A binder for this site had to satisfy two kinds of chemistry at once: a helical face that mixed nonpolar side chains with charged ones, and a neighbouring proline-rich loop that offered backbone groups for hydrogen bonding. The target was a DUF3310 domain-containing protein from Caudoviricetes, possibly just one domain of it, and the binder was a 67-residue helical minibinder. All structures and binding outcomes here were computed, and none was checked by experiment.

Target sequence: MTHDPVNHPDHYTSHPSGVECIEITRWLSFDVGNAVKYVWRAGLKEATEPAEDLGKARFYLLDMLGKLPSRNISPPPREAKHLLVRVITAESEQYGEDHPRVWFYRFIRDGMYPQALKELDEMLEDLGIGLEL

Starting binder: MSERQLDAMLELYTSNGSMTPEQAASVRALVERNDPEVDDAIDRILDSDLTQAEQAARVLEVLEAAR

This is the structural model for those sequences.
Amino acid sequence: MTHDPVNHPDHYTSHPSGVECIEITRWLSFDVGNAVKYVWRAGLKEATEPAEDLGKARFYLLDMLGKLPSRNISPPPREAKHLLVRVITAESEQYGEDHPRVWFYRFIRDGMYPQALKELDEMLEDLGIGLEL
Amino acid sequence: MSERQLDAMLELYTSNGSMTPEQAASVRALVERNDPEVDDAIDRILDSDLTQAEQAARVLEVLEAAR
């Protein structure tokens, strides 16, 4: 297996769906895109500090939800939704369709960002990490 | 649509002011009838890239059409 660390860093190209993380995150806001990036990174086989990455994802979702609560927040555009469906399918096969990783991606796809945060909190609790409110 | 998705949708719309609690209760009652045409209409709304407020307004149109 040959890696291209400049154009295809390992953290973003080895997802079982075959989708690259940037194909999705380029369509997302800064905060939502970073939350997706860090949940993505935490789930890769090569992940060494998944709890740290999930904590970073949590920071970005809290920043978006706490600073700009707005009825005008939009779900991902259709281009990202289609790729998220592929990610959800692959994650379901790997983790089971009720796993909080799978529900996280479903809620991101549908723009249900507070509910995505709840799934992220569940992932952190599963790793034994206390949560600050 | 699953119960988790319904709960998430209604929580989002009420918390961001797009739907009153009374409207959300009416939408829940409608979805719980398990009418495939209602389910399909709501699924199409959620699959759009409309804003959350626009999606809520479309869901309320489905409710009014079903009354």

At the start, the binder's first helix lay against the target's Trp103, Phe107, Met112 and Gln115, while the turn into its fourth helix met the target loop around Arg71. Each step made one mutation in the parent, the best design up to that point.

The first step put proline in place of Leu50, a binder loop residue that grazed the target's Pro75. The predicted effect was weaker binding. No reliable pose emerged, but proline may have strained the turn.

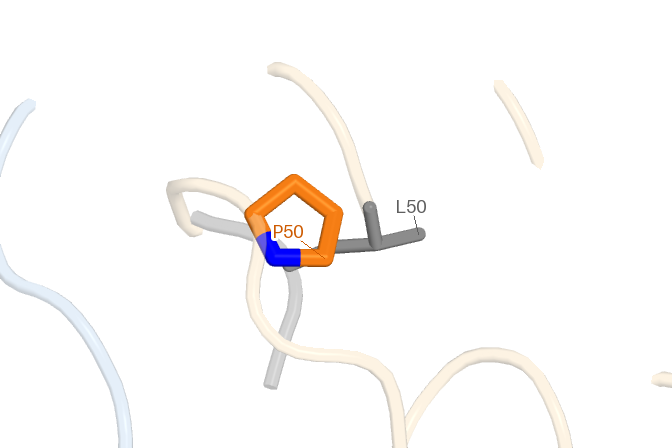
Proline in place of Leu50, with no target residue near enough to draw; close-ups show old side chains gray, new ones orange and target residues blue. These views use one predicted model apiece and draw its polar contacts as dashes; the discussion ignores those that don't recur across predictions.

Next came phenylalanine in place of Ala8, which rested on the target's Phe107 and Gln115 from the first helix. The computed verdict was strongly detrimental. The pose was uncertain, though the ring was probably too large for the gap.

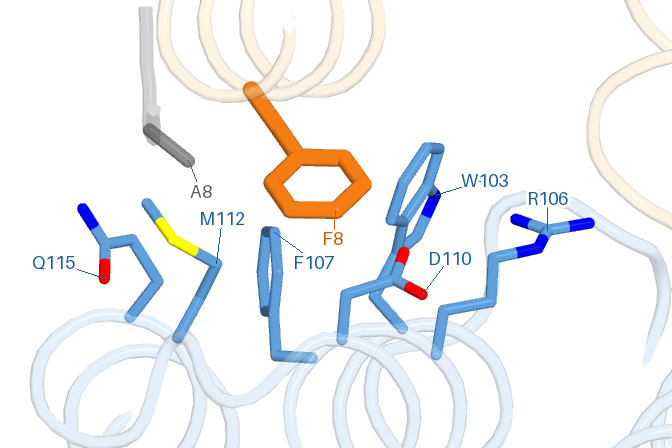
Phenylalanine in place of Ala8, near the target's Trp103, Phe107, Met112 and Gln115.

Isoleucine was tried in place of Met9, which leaned on the target's Met112 from the same helix. The prediction suggested poorer binding. With no dependable pose, it was only an inference that a branched side chain fitted less well than flexible methionine.

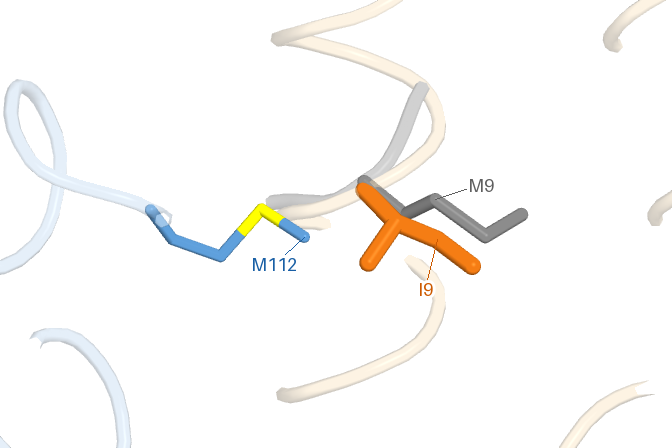
Isoleucine in place of Met9, beside the target's Met112.

With histidine in place of Ala8, against the target's Phe107 and Gln115, affinity was expected to fall. The pose was again unsettled, and a second ring faring badly pointed to limited room.

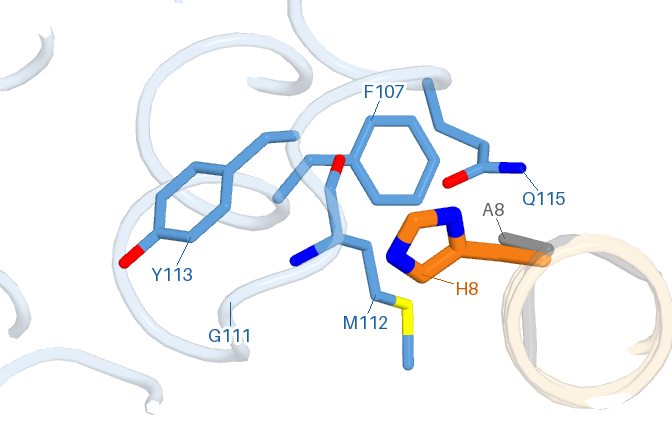
Histidine in place of Ala8, overlaid on the parent's pose near the target's Phe107, Met112 and Gln115.

Threonine went in place of Ser18, a loop residue that brushed the target's Arg71. The complex was predicted to form about as readily. Thr18 packed against Arg71 while the binder's Ala53 ceased to, perhaps an even exchange.

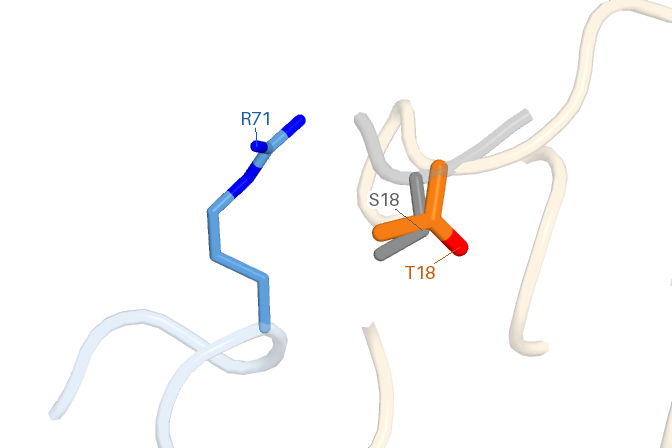
Threonine in place of Ser18, beside the target's Arg71.

Arginine was placed at Leu46, a third-helix residue that lay against the target's Met112. In silico, the computed affinity improved, and this variant became the parent. Arg46 made a salt bridge with the target's Asp110 and a backbone hydrogen bond to Lys81, while the binder's Asp49 and Gln52 gained contacts with the target loop. The charge pairing plausibly outweighed repulsion from the target's nearby Arg109.

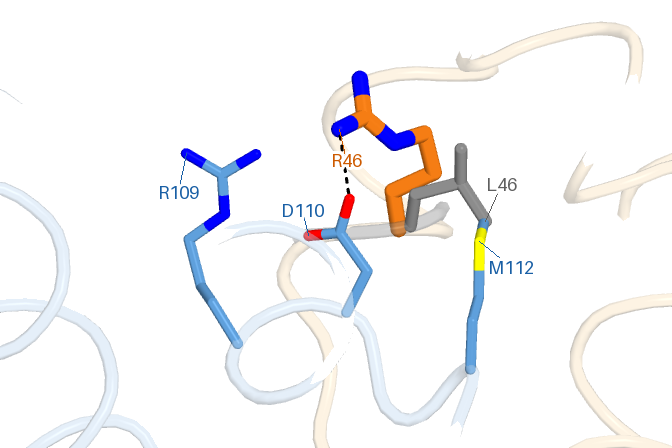
Arginine in place of Leu46, near the target's Arg109, Asp110 and Met112.

The following step put glutamine in place of Ala53, in the fourth helix, which packed on the target's Arg71 and shared a backbone hydrogen bond with it. Binding was predicted to weaken. Gln53 added a hydrogen bond to Arg71, but the binder's Gln52 lost its backbone pairing with the target's Ile73, suggesting that the longer side chain disturbed a close fit.

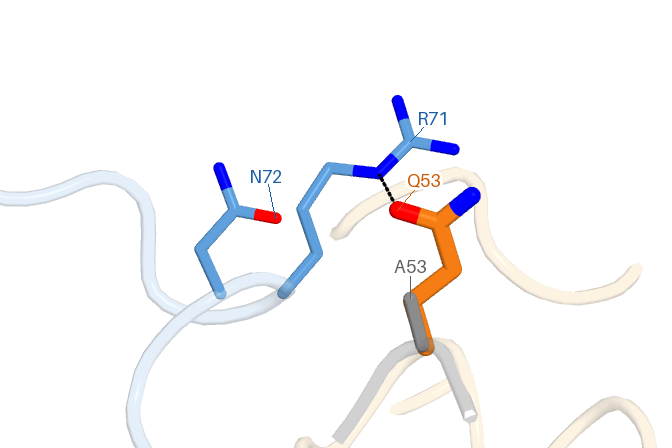
Glutamine in place of Ala53, near the target's Arg71 and Asn72.

Aspartate was tried in place of Ser18, at the edge of the target's Arg71. The computed verdict was strongly beneficial, and the mutation joined Arg46 in the parent. Asp18 packed against Arg71 and formed a salt bridge, the likely source of the gain. The binder's Asn16 switched its hydrogen bond from Arg71 to the target's Ser70, and Arg46 lost its bond to Lys81.

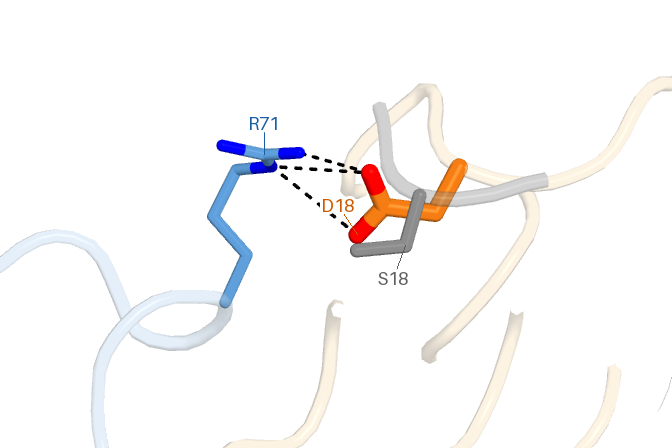
Aspartate in place of Ser18, beside the target's Arg71.

Glycine then went in place of Ala8, which touched the target's Phe107 and bonded through its backbone to Gln115. Modelling suggested essentially unchanged binding, so alanine stayed. Gly8 made little contact, but the binder's Leu12 reached Gln115 and its Arg4 bonded to the backbone of the target's Asp98, which may have compensated.

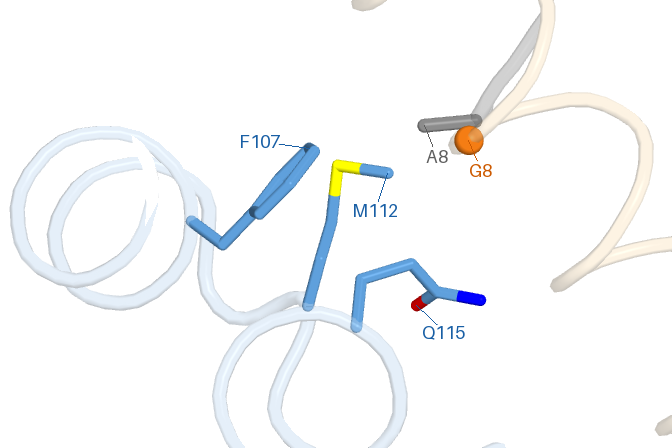
Glycine in place of Ala8, near the target's Phe107, Met112 and Gln115.

With isoleucine in place of Val59, a fourth-helix residue without steady target contact, affinity was expected to hold about level. Ile59 also stayed off the interface, which probably explained the indifference, although several contacts shifted elsewhere.

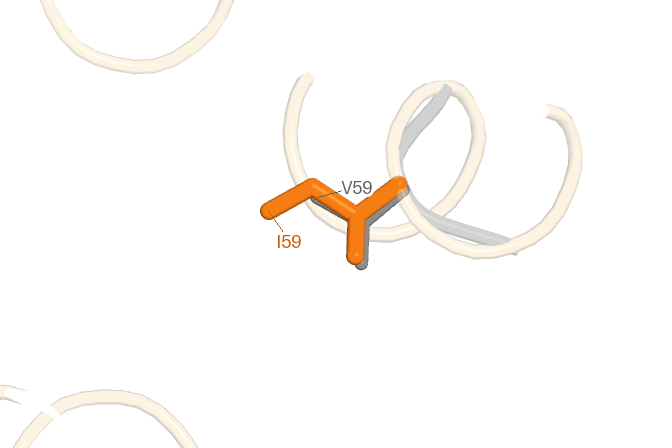
Isoleucine in place of Val59, with no target residue near enough to draw.

Threonine was put in place of Leu50, which lightly touched the target's Ser74 and Pro75. The complex was predicted to form less readily. Thr50 touched the same residues just as lightly, so the contacts offered no explanation. Given the proline result, leucine may have supported the binder's own turn.

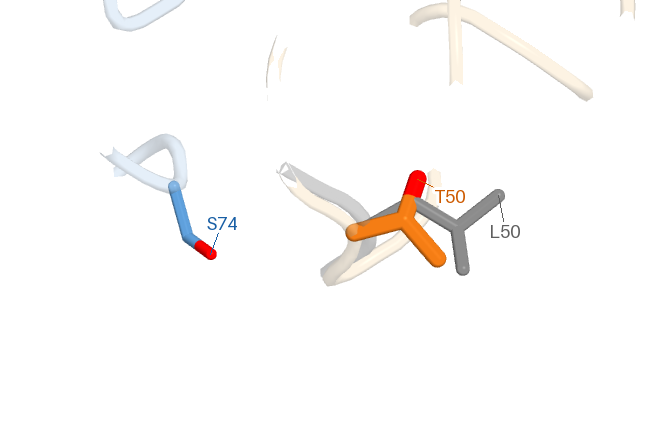
Threonine in place of Leu50, near the target's Ser74.

Serine was tried in place of Ala53, against the target's Arg71. In silico, affinity declined sharply. Ser53 added a hydrogen bond to the backbone of Arg71, but the binder's Asp18 lost its salt bridge and packing there, and its Asp47 lost a backbone bond to the target's Lys81. As with glutamine, an extra bond seemed to come at the expense of the surrounding fit.

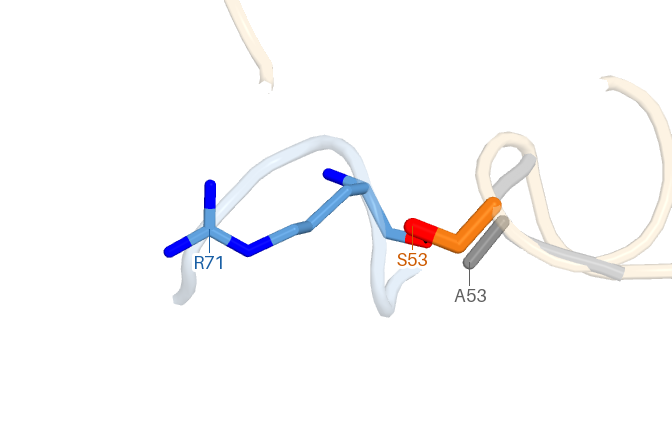
Serine in place of Ala53, beside the target's Arg71.

Histidine went in place of Gln52, a fourth-helix residue that paired backbones with the target's Arg71 and Ile73 and also bonded to the backbone of Asp110 and Gly111. The predicted effect was much weaker binding. His52 packed on the target's Pro75 and Gly111, but of the four bonds it kept only the one to Gly111. A rigid ring apparently could not bridge the two target segments as glutamine had.

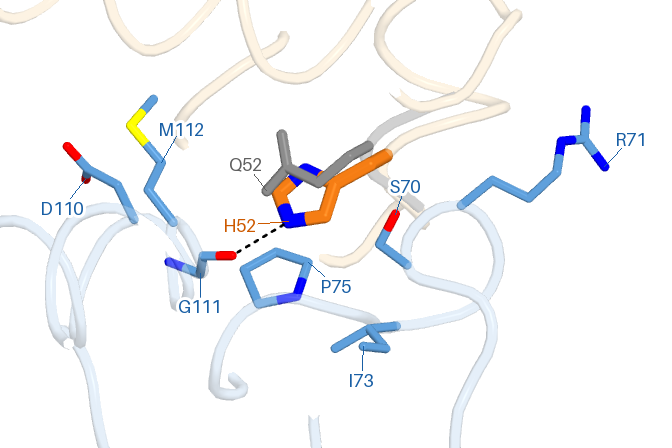
Histidine in place of Gln52, among the target's Arg71, Ile73, Pro75, Asp110 and Gly111.

Proline was put in place of Ala53, the backbone partner of the target's Arg71. The computed verdict was strongly detrimental. Pro53 made no steady contact, and the binder's Asn16 and Asp18 stopped packing on Arg71. Proline has no amide hydrogen to donate, which probably cost the backbone bond.

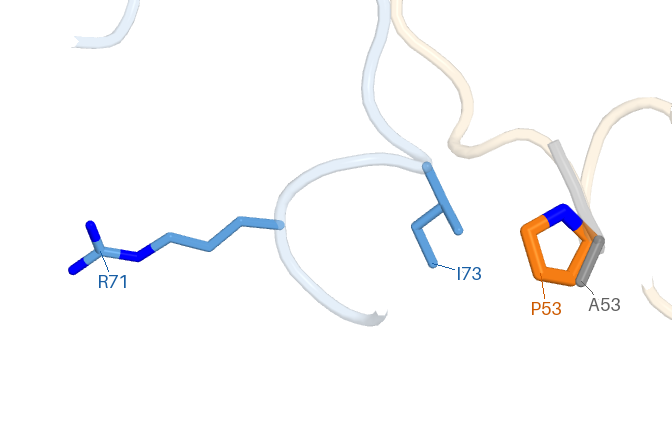
Proline in place of Ala53, near the target's Arg71 and Ile73.

Glutamine was tried in place of Asp49, a loop residue whose backbone bonded to the target's Ser74. The prediction suggested better binding, and the mutation was carried forward with Arg46 and Asp18. Gln49 kept that bond and added one to the backbone of the target's Pro76. Its amide could donate to a carbonyl where a carboxylate could not, a likely reason for the gain.

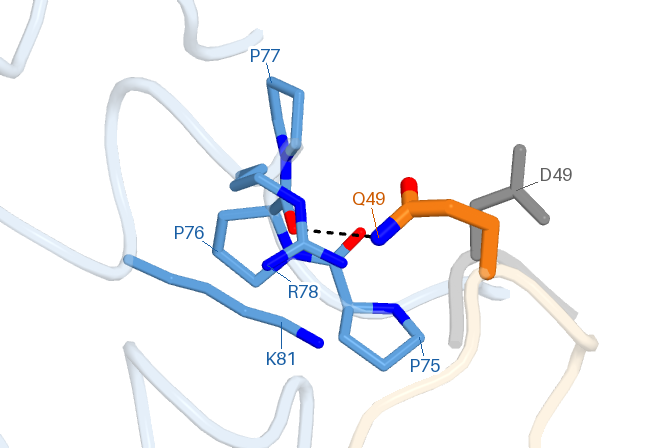
Glutamine in place of Asp49, near the target's Pro75, Pro76, Pro77 and Lys81.

With aspartate in place of Glu11, a first-helix residue that by then only skimmed the target's Gln115 and Lys118, affinity was expected to stay about the same. Asp11 was equally peripheral and kept the charge, so little seemed to be at stake.

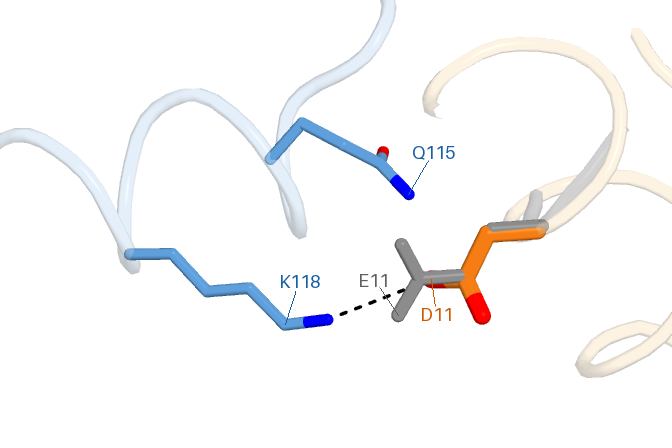
Aspartate in place of Glu11, near the target's Gln115 and Lys118.

Asparagine went in place of Asp18, the salt-bridge partner of the target's Arg71. The complex was predicted to form far less readily. Asn18 scarcely reached Arg71, and the binder's Asp47 and Ser48 lost their bonds to the target's Lys81. Since asparagine resembles aspartate in shape, and neutral serine and threonine had performed alike, charge appeared decisive.

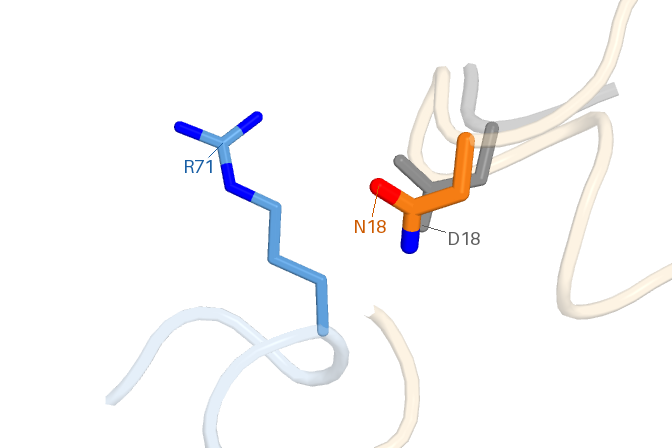
Asparagine in place of Asp18, beside the target's Arg71.

Leucine was put back in place of Arg46, which in this parent only grazed the target's Pro75, Lys81, Asp110 and Met112. In silico, affinity declined. Leu46 made a backbone bond to Lys81, and the contacts did not clearly explain the loss. Arginine may have helped through a looser attraction to Asp110.

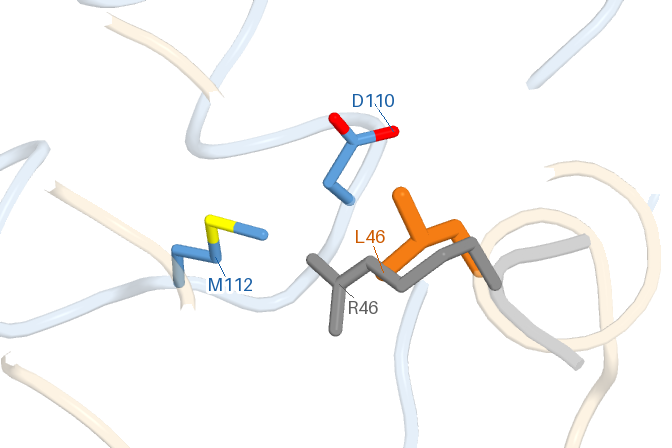
Leucine in place of Arg46, near the target's Asp110 and Met112.

Isoleucine was tried in place of Gln49, which bonded to the target's Ser74 and Pro76. Binding was predicted to weaken. Ile49 lost both bonds, while the binder's Asp47 let go of the target's Lys81 and Gln52 lost its pairing with Ile73. Despite its prolines, this stretch seemed to reward a hydrogen-bond donor over a nonpolar group.

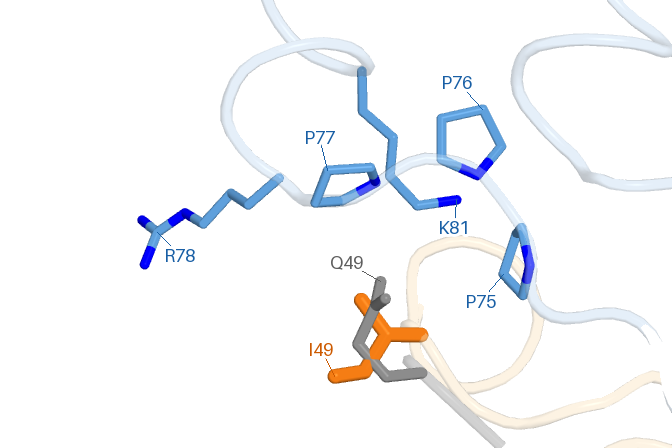
Isoleucine in place of Gln49, near the target's Pro75, Pro76, Pro77 and Lys81.

The best design overall carried aspartate in place of Ser18, arginine in place of Leu46 and glutamine in place of Asp49. It was predicted to bind far better than the starting binder, with a confidently modelled interface.

Final binder: MSERQLDAMLELYTSNGDMTPEQAASVRALVERNDPEVDDAIDRIRDSQLTQAEQAARVLEVLEAAR

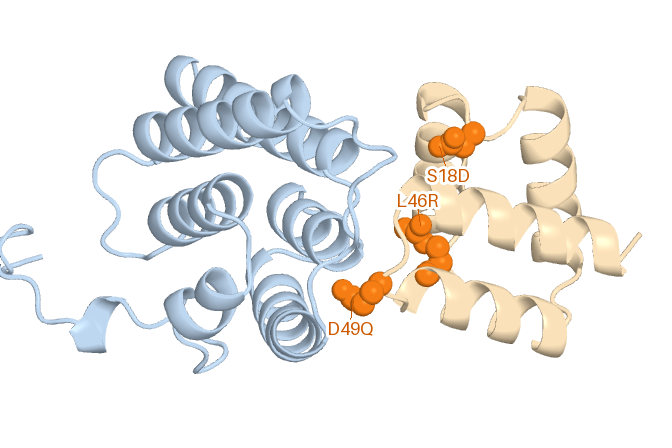
The final complex, with the target pale blue, the binder pale orange and side chains that differ from the start as orange spheres.

The predictions favored a binder organized around the target's Arg71, with a negative charge at binder position 18, Gln52 pairing with the target backbone and Ala53 fitting closely beside it. They also favored glutamine at 49 to reach the target's Pro76, arginine over leucine at 46 near Asp110, and leucine at 50. The binder's Asp47 and Ser48 held the target's Lys81, while Arg4, Gln5, Ala8 and Leu12 covered the face formed by Trp103, Phe107, Met112 and Gln115, though of these only Ala8 was varied.

On that face, the predictions favored a small residue at binder position 8 and methionine over isoleucine at 9, while conservative changes at 11 and 59 mattered little. They disfavored rings at 8 or 52, a neutral residue at 18, isoleucine at 49, proline or threonine at 50, and every replacement tried for Ala53, even those that added a hydrogen bond.